Mutations at the interface of a minibinder with a COQ10 START domain protein

Target, Coenzyme Q-binding protein COQ10 START domain-containing protein: MPYVETSIEIAAPARTVYELAKDQERFPQFMPDVESVVIVERRPSSVLARWKTLVEGAPIEWLEEDRFLDDALRIEYALLEGDLDRFEGAWSFVERDGVTCVVLGVDYDFGVPTLAELIGPTLHKKVKENSEMMLAALKEEAERMR

Starting binder, 75 residues: SPEKMAAKLGGKTFPQGMADVQAQIAEFHKLIEAEVNQRLEAAKGSSEEVREKIRHKYGKALTLHTAVFIRDFKD

Predicted starting complex, target first:
């Protein structure tokens, strides 16, 4: 039920930005809140990756599958197991006039009803801030590579 | 800002404001702990693995609540 959608405009071709976003093991190198991403299995059109991120310094870990829809310039991800009950969504990349709009959608559920009741709006804000930070880092890296 | 910090502290000085924040954290943790105790009681017939997953999830919830709440205080 909680859903966050964020977007950013990146002055780079969509394929360039998409290929950078597919290279998830690099994310810890330029995304501050992503502590590690380890590919544990490669499949023809997807990977299984173990993620560790920090939410205000608190470690949150999970295993996810990332499906790469190369023809659509789209990455669909879904949590398989970990510190949340649900963490899934998609990255989309649409280019217009040399600028790529990246949209990141996040469906999440920590699976603790009392936590959601007590600080749900704050958690929503923090998920939004983390998503914005990832997109800003992607923009900075993609525009540096031009 | 000083004005934003004072509003979060209810007009109190920093030491009193931090004590109030810690008291609020403790109250919220009591509610989260009551829920985990209810979940564990409902899971008495389940495996130790299932019960341990419940404990782990709620331990993360306590850690996350504290981290997020203190960050809001400092902002």

The site centres on a largely hydrophobic stretch of the target from Phe110 to Leu123, bordered by the acidic Glu56, Asp83 and Asp85 and the basic Lys125 and Lys126. The binder meets it with helices 2 and 3. All structures and outcomes here are model-based predictions, and none has been tested experimentally. Each candidate is made from the current lead, initially the starting binder, and its mutations are kept only if it improves on that lead.

The first candidate combines Phe28Leu and Glu35Asp in helix 2. Phe28 rests on target Leu118, while Glu35 lies against target Pro113 and hydrogen-bonds to the backbone and side chain of Thr114. With the current lead as the baseline, the pair lowers predicted affinity. No reliable bound structure emerges, but the shorter aspartate may fail to reach Thr114.

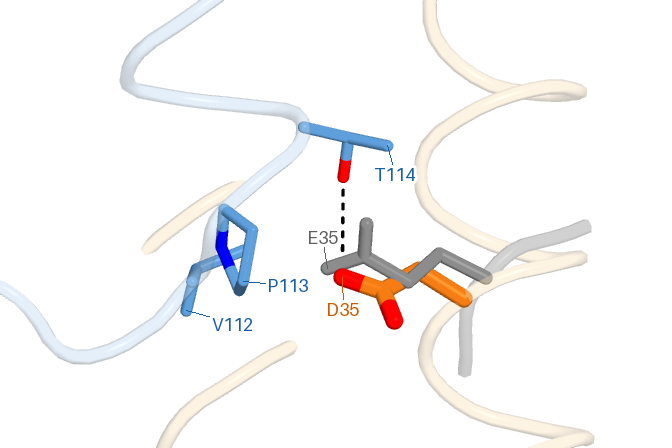
Glu35Asp beside target Pro113 and Thr114, with the old side chain gray, the new one orange and target residues blue. These views use one predicted model apiece and draw its polar contacts as dashes; some don't hold up in repeat predictions, and the text doesn't count them.

Ile32Gln alters a helix 2 contact with target Thr114 and Leu118, and Leu64Val a helix 3 contact with target Val55, Phe110 and Leu123. The binder with both should bind far less avidly than the current lead. Its placement is uncertain, though added polarity at 32 and a shorter side chain at 64 could each erode hydrophobic packing.

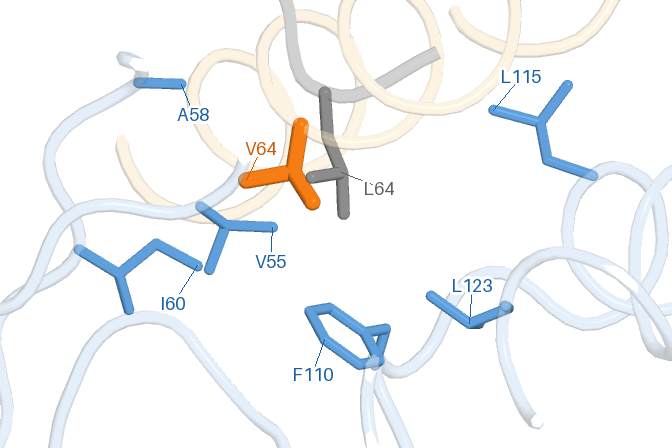
Leu64Val among target Val55, Phe110 and Leu123.

Ile32Asp changes the same helix 2 contact, together with Ala61Trp in helix 3, where alanine touches target Val112. In this model, the pair appears to leave the binder worse at binding. The complex is poorly defined; a charge beside target Leu118 or crowding at Val112 could be responsible.

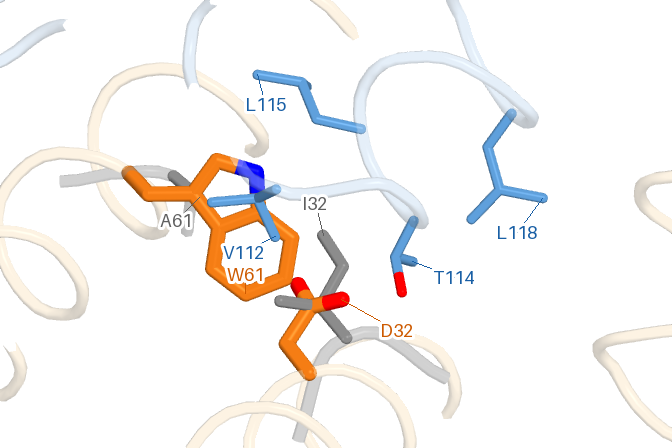
Ala61Trp and Ile32Asp near target Val112, Thr114 and Leu118.

Ile32Val trims the side chain facing target Thr114 and Leu118, while Val68Lys replaces a helix 3 contact with target Thr122. Carrying both, the binder is predicted to be far weaker than the current lead. The new contacts cannot be assigned, but lysine may be costly to bury where valine sat.

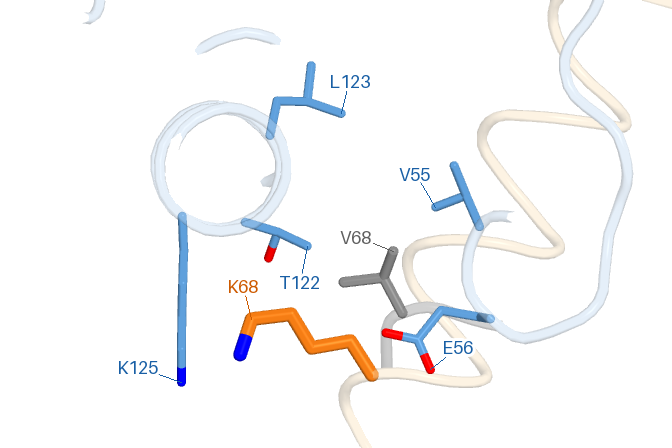
Val68Lys near target Thr122, Leu123 and Lys125.

Glu35Thr replaces the hydrogen-bond partner of target Thr114, and Asp72Tyr a helix 3 residue that only grazes target Thr122. Together they lower computed affinity relative to the current lead. No dependable binding geometry results, and loss of the glutamate's reach is one plausible cause.

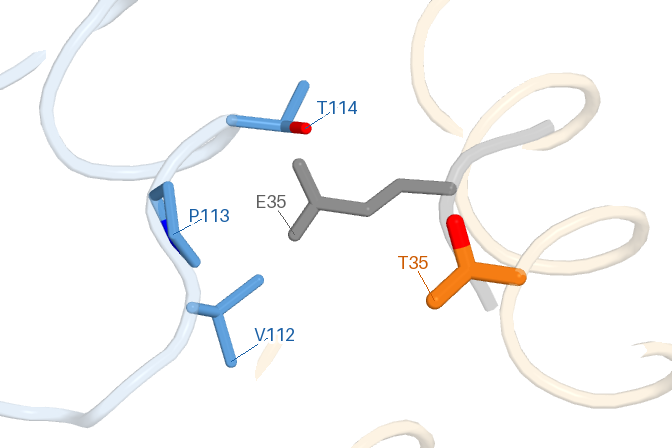
Glu35Thr beside target Pro113 and Thr114.

Ala61Tyr alone enlarges the small side chain that meets target Val112. This candidate is expected to bind less avidly than the current lead. The model cannot place it with confidence, and a likely explanation is that helix 3 approaches the target too closely here to admit a ring.

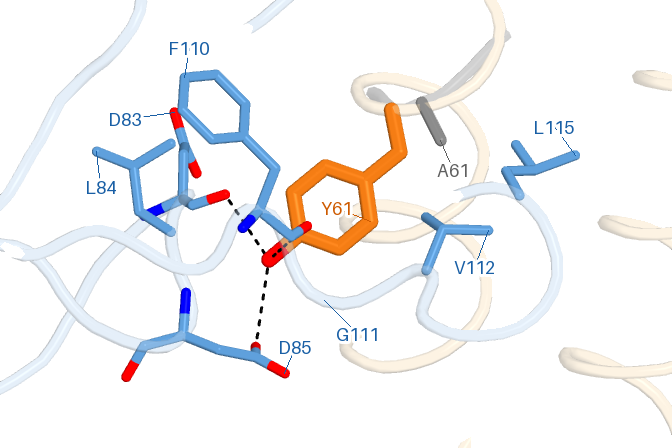
Ala61Tyr near target Phe110, Gly111 and Val112.

Phe28Ile changes the contact with target Leu118. It comes with Lys57Trp in helix 3, where lysine forms a salt bridge with target Asp85 and leans on Val112. In this model, the binder appears far worse at binding. Its bound position is unresolved, but tryptophan cannot keep the salt bridge, which may contribute.

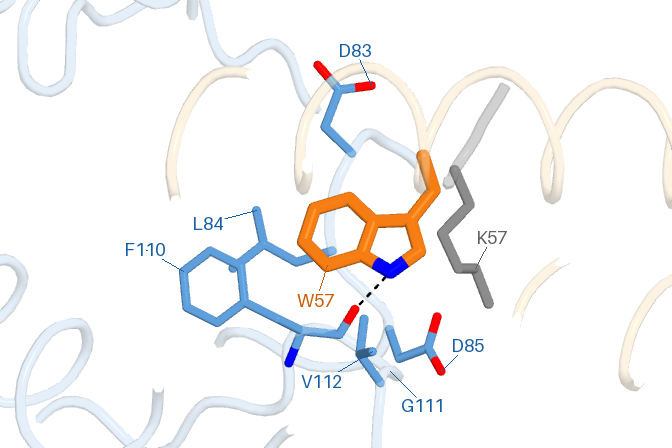
Lys57Trp near target Asp83, Asp85 and Val112.

Phe28Asp alone swaps the ring on target Leu118 for a small acid. Carrying it, the binder is predicted to be far stronger, and it becomes the current lead. Asp28 still touches Leu118, while binder His65 gains target Leu115 and Leu118, and binder Asp72 settles on target Thr122. Removing the ring may let helix 3 seat more closely; the contacts reveal no role for the charge itself.

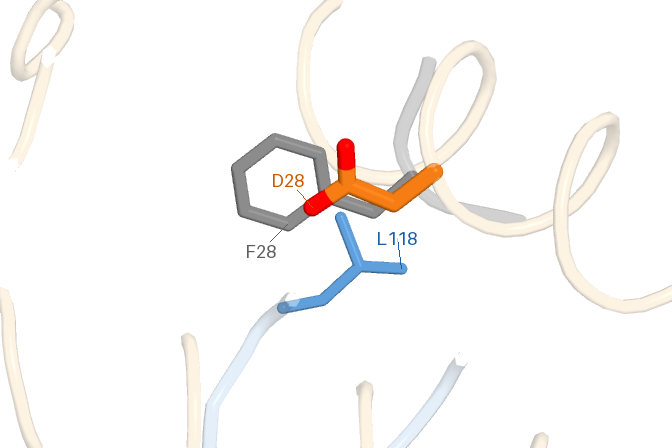
Phe28Asp beside target Leu118.

Ile32Tyr enlarges the residue on target Thr114 and Leu118. Arg71His, in helix 3, replaces an arginine that pairs with target Glu56 but lies near the like-charged Lys126. Together they keep predicted affinity about at baseline and are not retained. Tyr32 also reaches target Val112 and Leu115, and His71 hydrogen-bonds to Glu56 and Lys126. Binder His65 loses Leu115, so gains and losses may cancel.

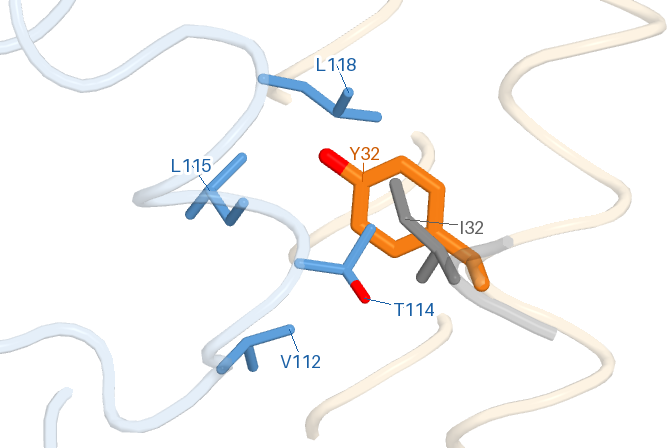
Ile32Tyr among target Val112, Thr114, Leu115 and Leu118.

Leu31Met changes a helix 2 residue that now only brushes target Thr114 and Leu118. The binder should bind about as avidly as the current lead, which stays in place. Met31 rests on Leu118, but binder Asp72 loses target Thr122, possibly an even trade.

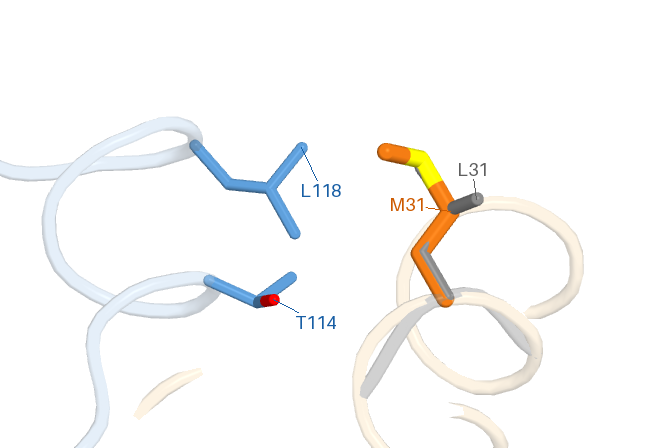
Leu31Met beside target Thr114 and Leu118.

Glu35His alone replaces the glutamate that hydrogen-bonds to target Thr114. In this model, it appears to leave the binder far worse at binding. Histidine still touches target Pro113 and Thr114, but the hydrogen bonds vanish and binder Ile32 loses Thr114. Those bonds therefore seem to matter more than simply filling the space.

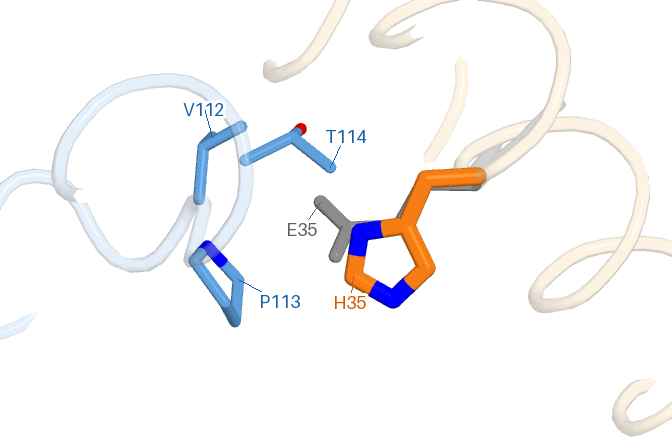
Glu35His beside target Pro113 and Thr114.

Leu9Pro affects a helix 1 residue with no lasting target contact, and Leu64Asp the leucine against target Val55, Phe110 and Leu123. Carrying both, the binder is predicted to be far weaker than the current lead. Asp64 only skims target Ile119, and binder Ala67 loses target Glu56. An acid probably suits this hydrophobic patch poorly, although proline may also disrupt helix 1.

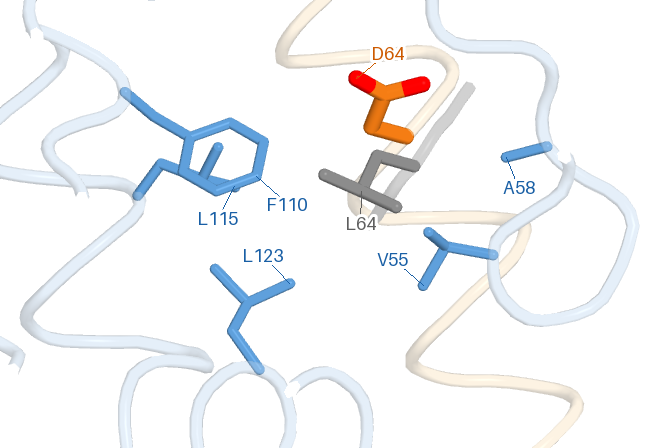
Leu64Asp among target Val55, Phe110 and Leu123.

His65Leu changes the helix 3 residue on target Leu115, Leu118 and Ile119, while Arg71Tyr replaces the salt-bridge partner of target Glu56. Against the current lead, the pair lowers modelled affinity. Leu65 keeps the same neighbours, and Tyr71 lies against target Glu56 and Lys126. Leucine may fit less well than histidine, or tyrosine may sit poorly between charges; the contacts do not settle which.

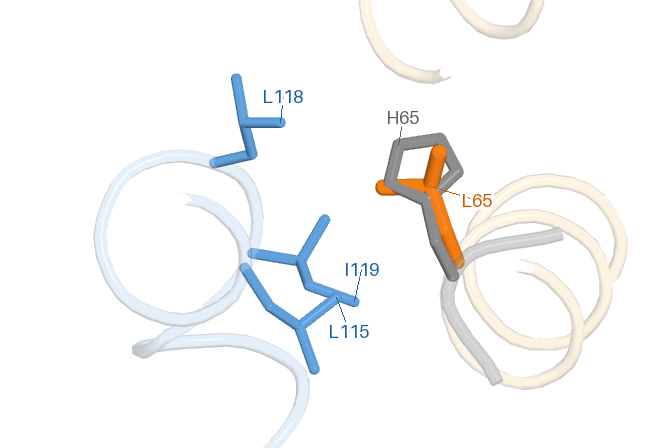
His65Leu against target Leu115, Leu118 and Ile119.

Val68Arg and Asp72Tyr alter residues that both touch target Thr122, with the valine also meeting Ile119. This binder should bind far less avidly than the current lead. Arg68 keeps those neighbours and hydrogen-bonds to Thr122, but Tyr72 makes no persistent contact and binder Leu64 loses target Leu123. A long cation at 68 may disturb the adjacent packing, consistent with the lysine candidate, though neither is tested alone.

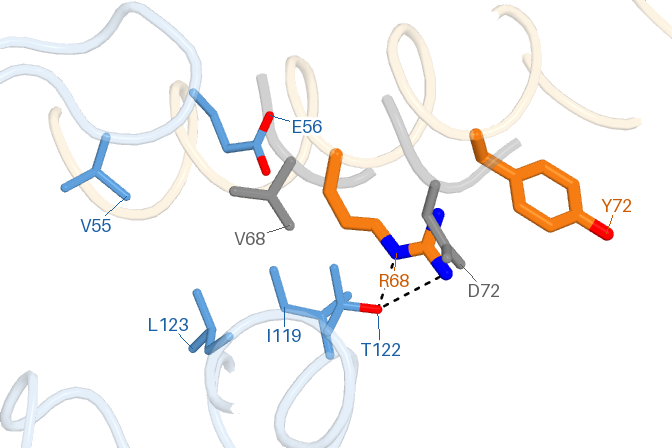
Val68Arg and Asp72Tyr near target Ile119, Thr122 and Leu123.

Phe69Tyr modifies a helix 3 ring in marginal contact with target Ile119, and Arg71Gly removes the side chain between target Glu56 and Lys126. In this model, the binder appears better at binding, and both mutations enter the current lead. Tyr69 now rests on Ile119, Gly71 makes little contact, and binder Val68 gains target Leu123 and Lys126. Closer packing or relief of repulsion from Lys126 may outweigh the lost salt bridge.

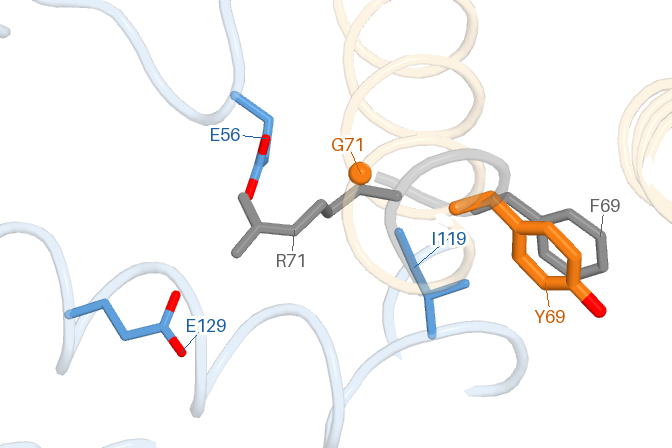
Arg71Gly and Phe69Tyr near target Glu56, Ile119 and Glu129.

Tyr69Met changes that contact with target Ile119, while Lys74Leu replaces a helix 3 residue with no regular target partner. Carrying both, the binder is predicted to be stronger and becomes the current lead. Met69 keeps Ile119, Leu74 stays off the interface, and binder Leu64 gains target Ala58. Binder Asp75 no longer lies near target Glu56, though binder Lys4 approaches target Lys125, exchanging one repulsion for another. Methionine's flexibility may help, but the contacts give no clear cause.

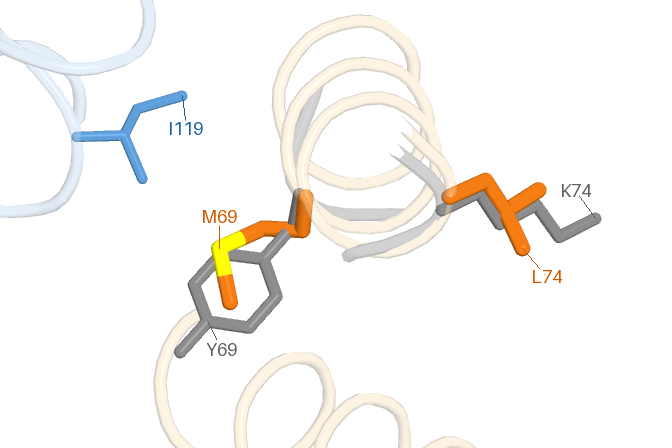
Tyr69Met and Lys74Leu, shown with target Ile119.

Leu31Thr and Met69Val shorten the side chains on target Leu118 and Ile119, respectively. The pair keeps computed affinity near that of the current lead and is not carried forward. Thr31 touches target Thr114 as well as Leu118, while Val69 scarcely reaches Ile119 and binder Ile32 loses Thr114. Either both positions are tolerant or the changes offset each other.

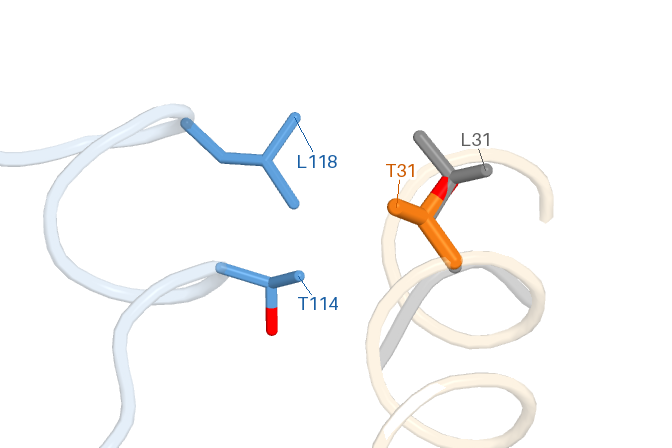
Leu31Thr beside target Thr114 and Leu118.

Asp75Glu lengthens the binder's terminal residue, which forms salt bridges with target Lys125 and Lys126 and lies near Glu129. The binder should bind about as avidly as the current lead, so aspartate stays. Glutamate keeps the same attractions and repulsion, suggesting that the chain end accommodates either length.

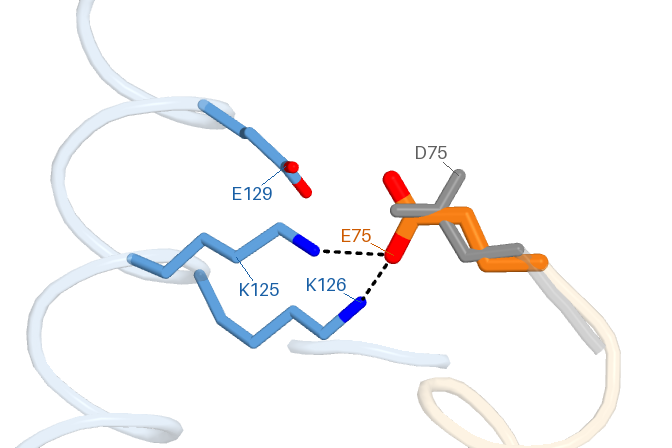
Asp75Glu near target Lys125, Lys126 and Glu129.

The best design overall carries Phe28Asp, Phe69Met, Arg71Gly and Lys74Leu. It has a confidently modelled interface and is predicted to bind far better than the starting binder.

Final binder: SPEKMAAKLGGKTFPQGMADVQAQIAEDHKLIEAEVNQRLEAAKGSSEEVREKIRHKYGKALTLHTAVMIGDFLD

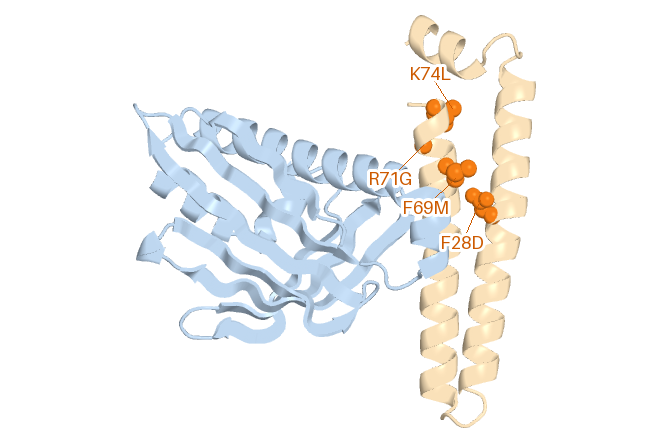
The final complex, with the target pale blue, the binder pale orange and side chains that differ from the start as orange spheres.

On binder helix 2, the predictions favor glutamate at 35, hydrogen-bonded to target Thr114, and aspartate over phenylalanine at 28. On helix 3, they favor a small residue at 61 against target Val112. Single mutations support each of these preferences. Paired mutations suggest keeping Leu64 on target Val55, Phe110 and Leu123, Val68 on target Ile119 and Thr122, His65 on target Leu115 and Ile119, and a sizeable, mostly nonpolar residue at 32.

Around this core, the favored design matches the target's charges. Binder Lys57 and Lys60 pair with target Asp85 and Asp83, and binder acids at 72 and 75 face the target's lysines, although Lys60 is never varied. Binder positions 31 and 69 appear more permissive, and the arginine salt bridge at 71 is dispensable. The predictions argue against losing the hydrogen bonds at 35 or placing a ring at 61 and, less directly, against a shortened or charged side chain at 64, a long cation at 68 and tryptophan at 57.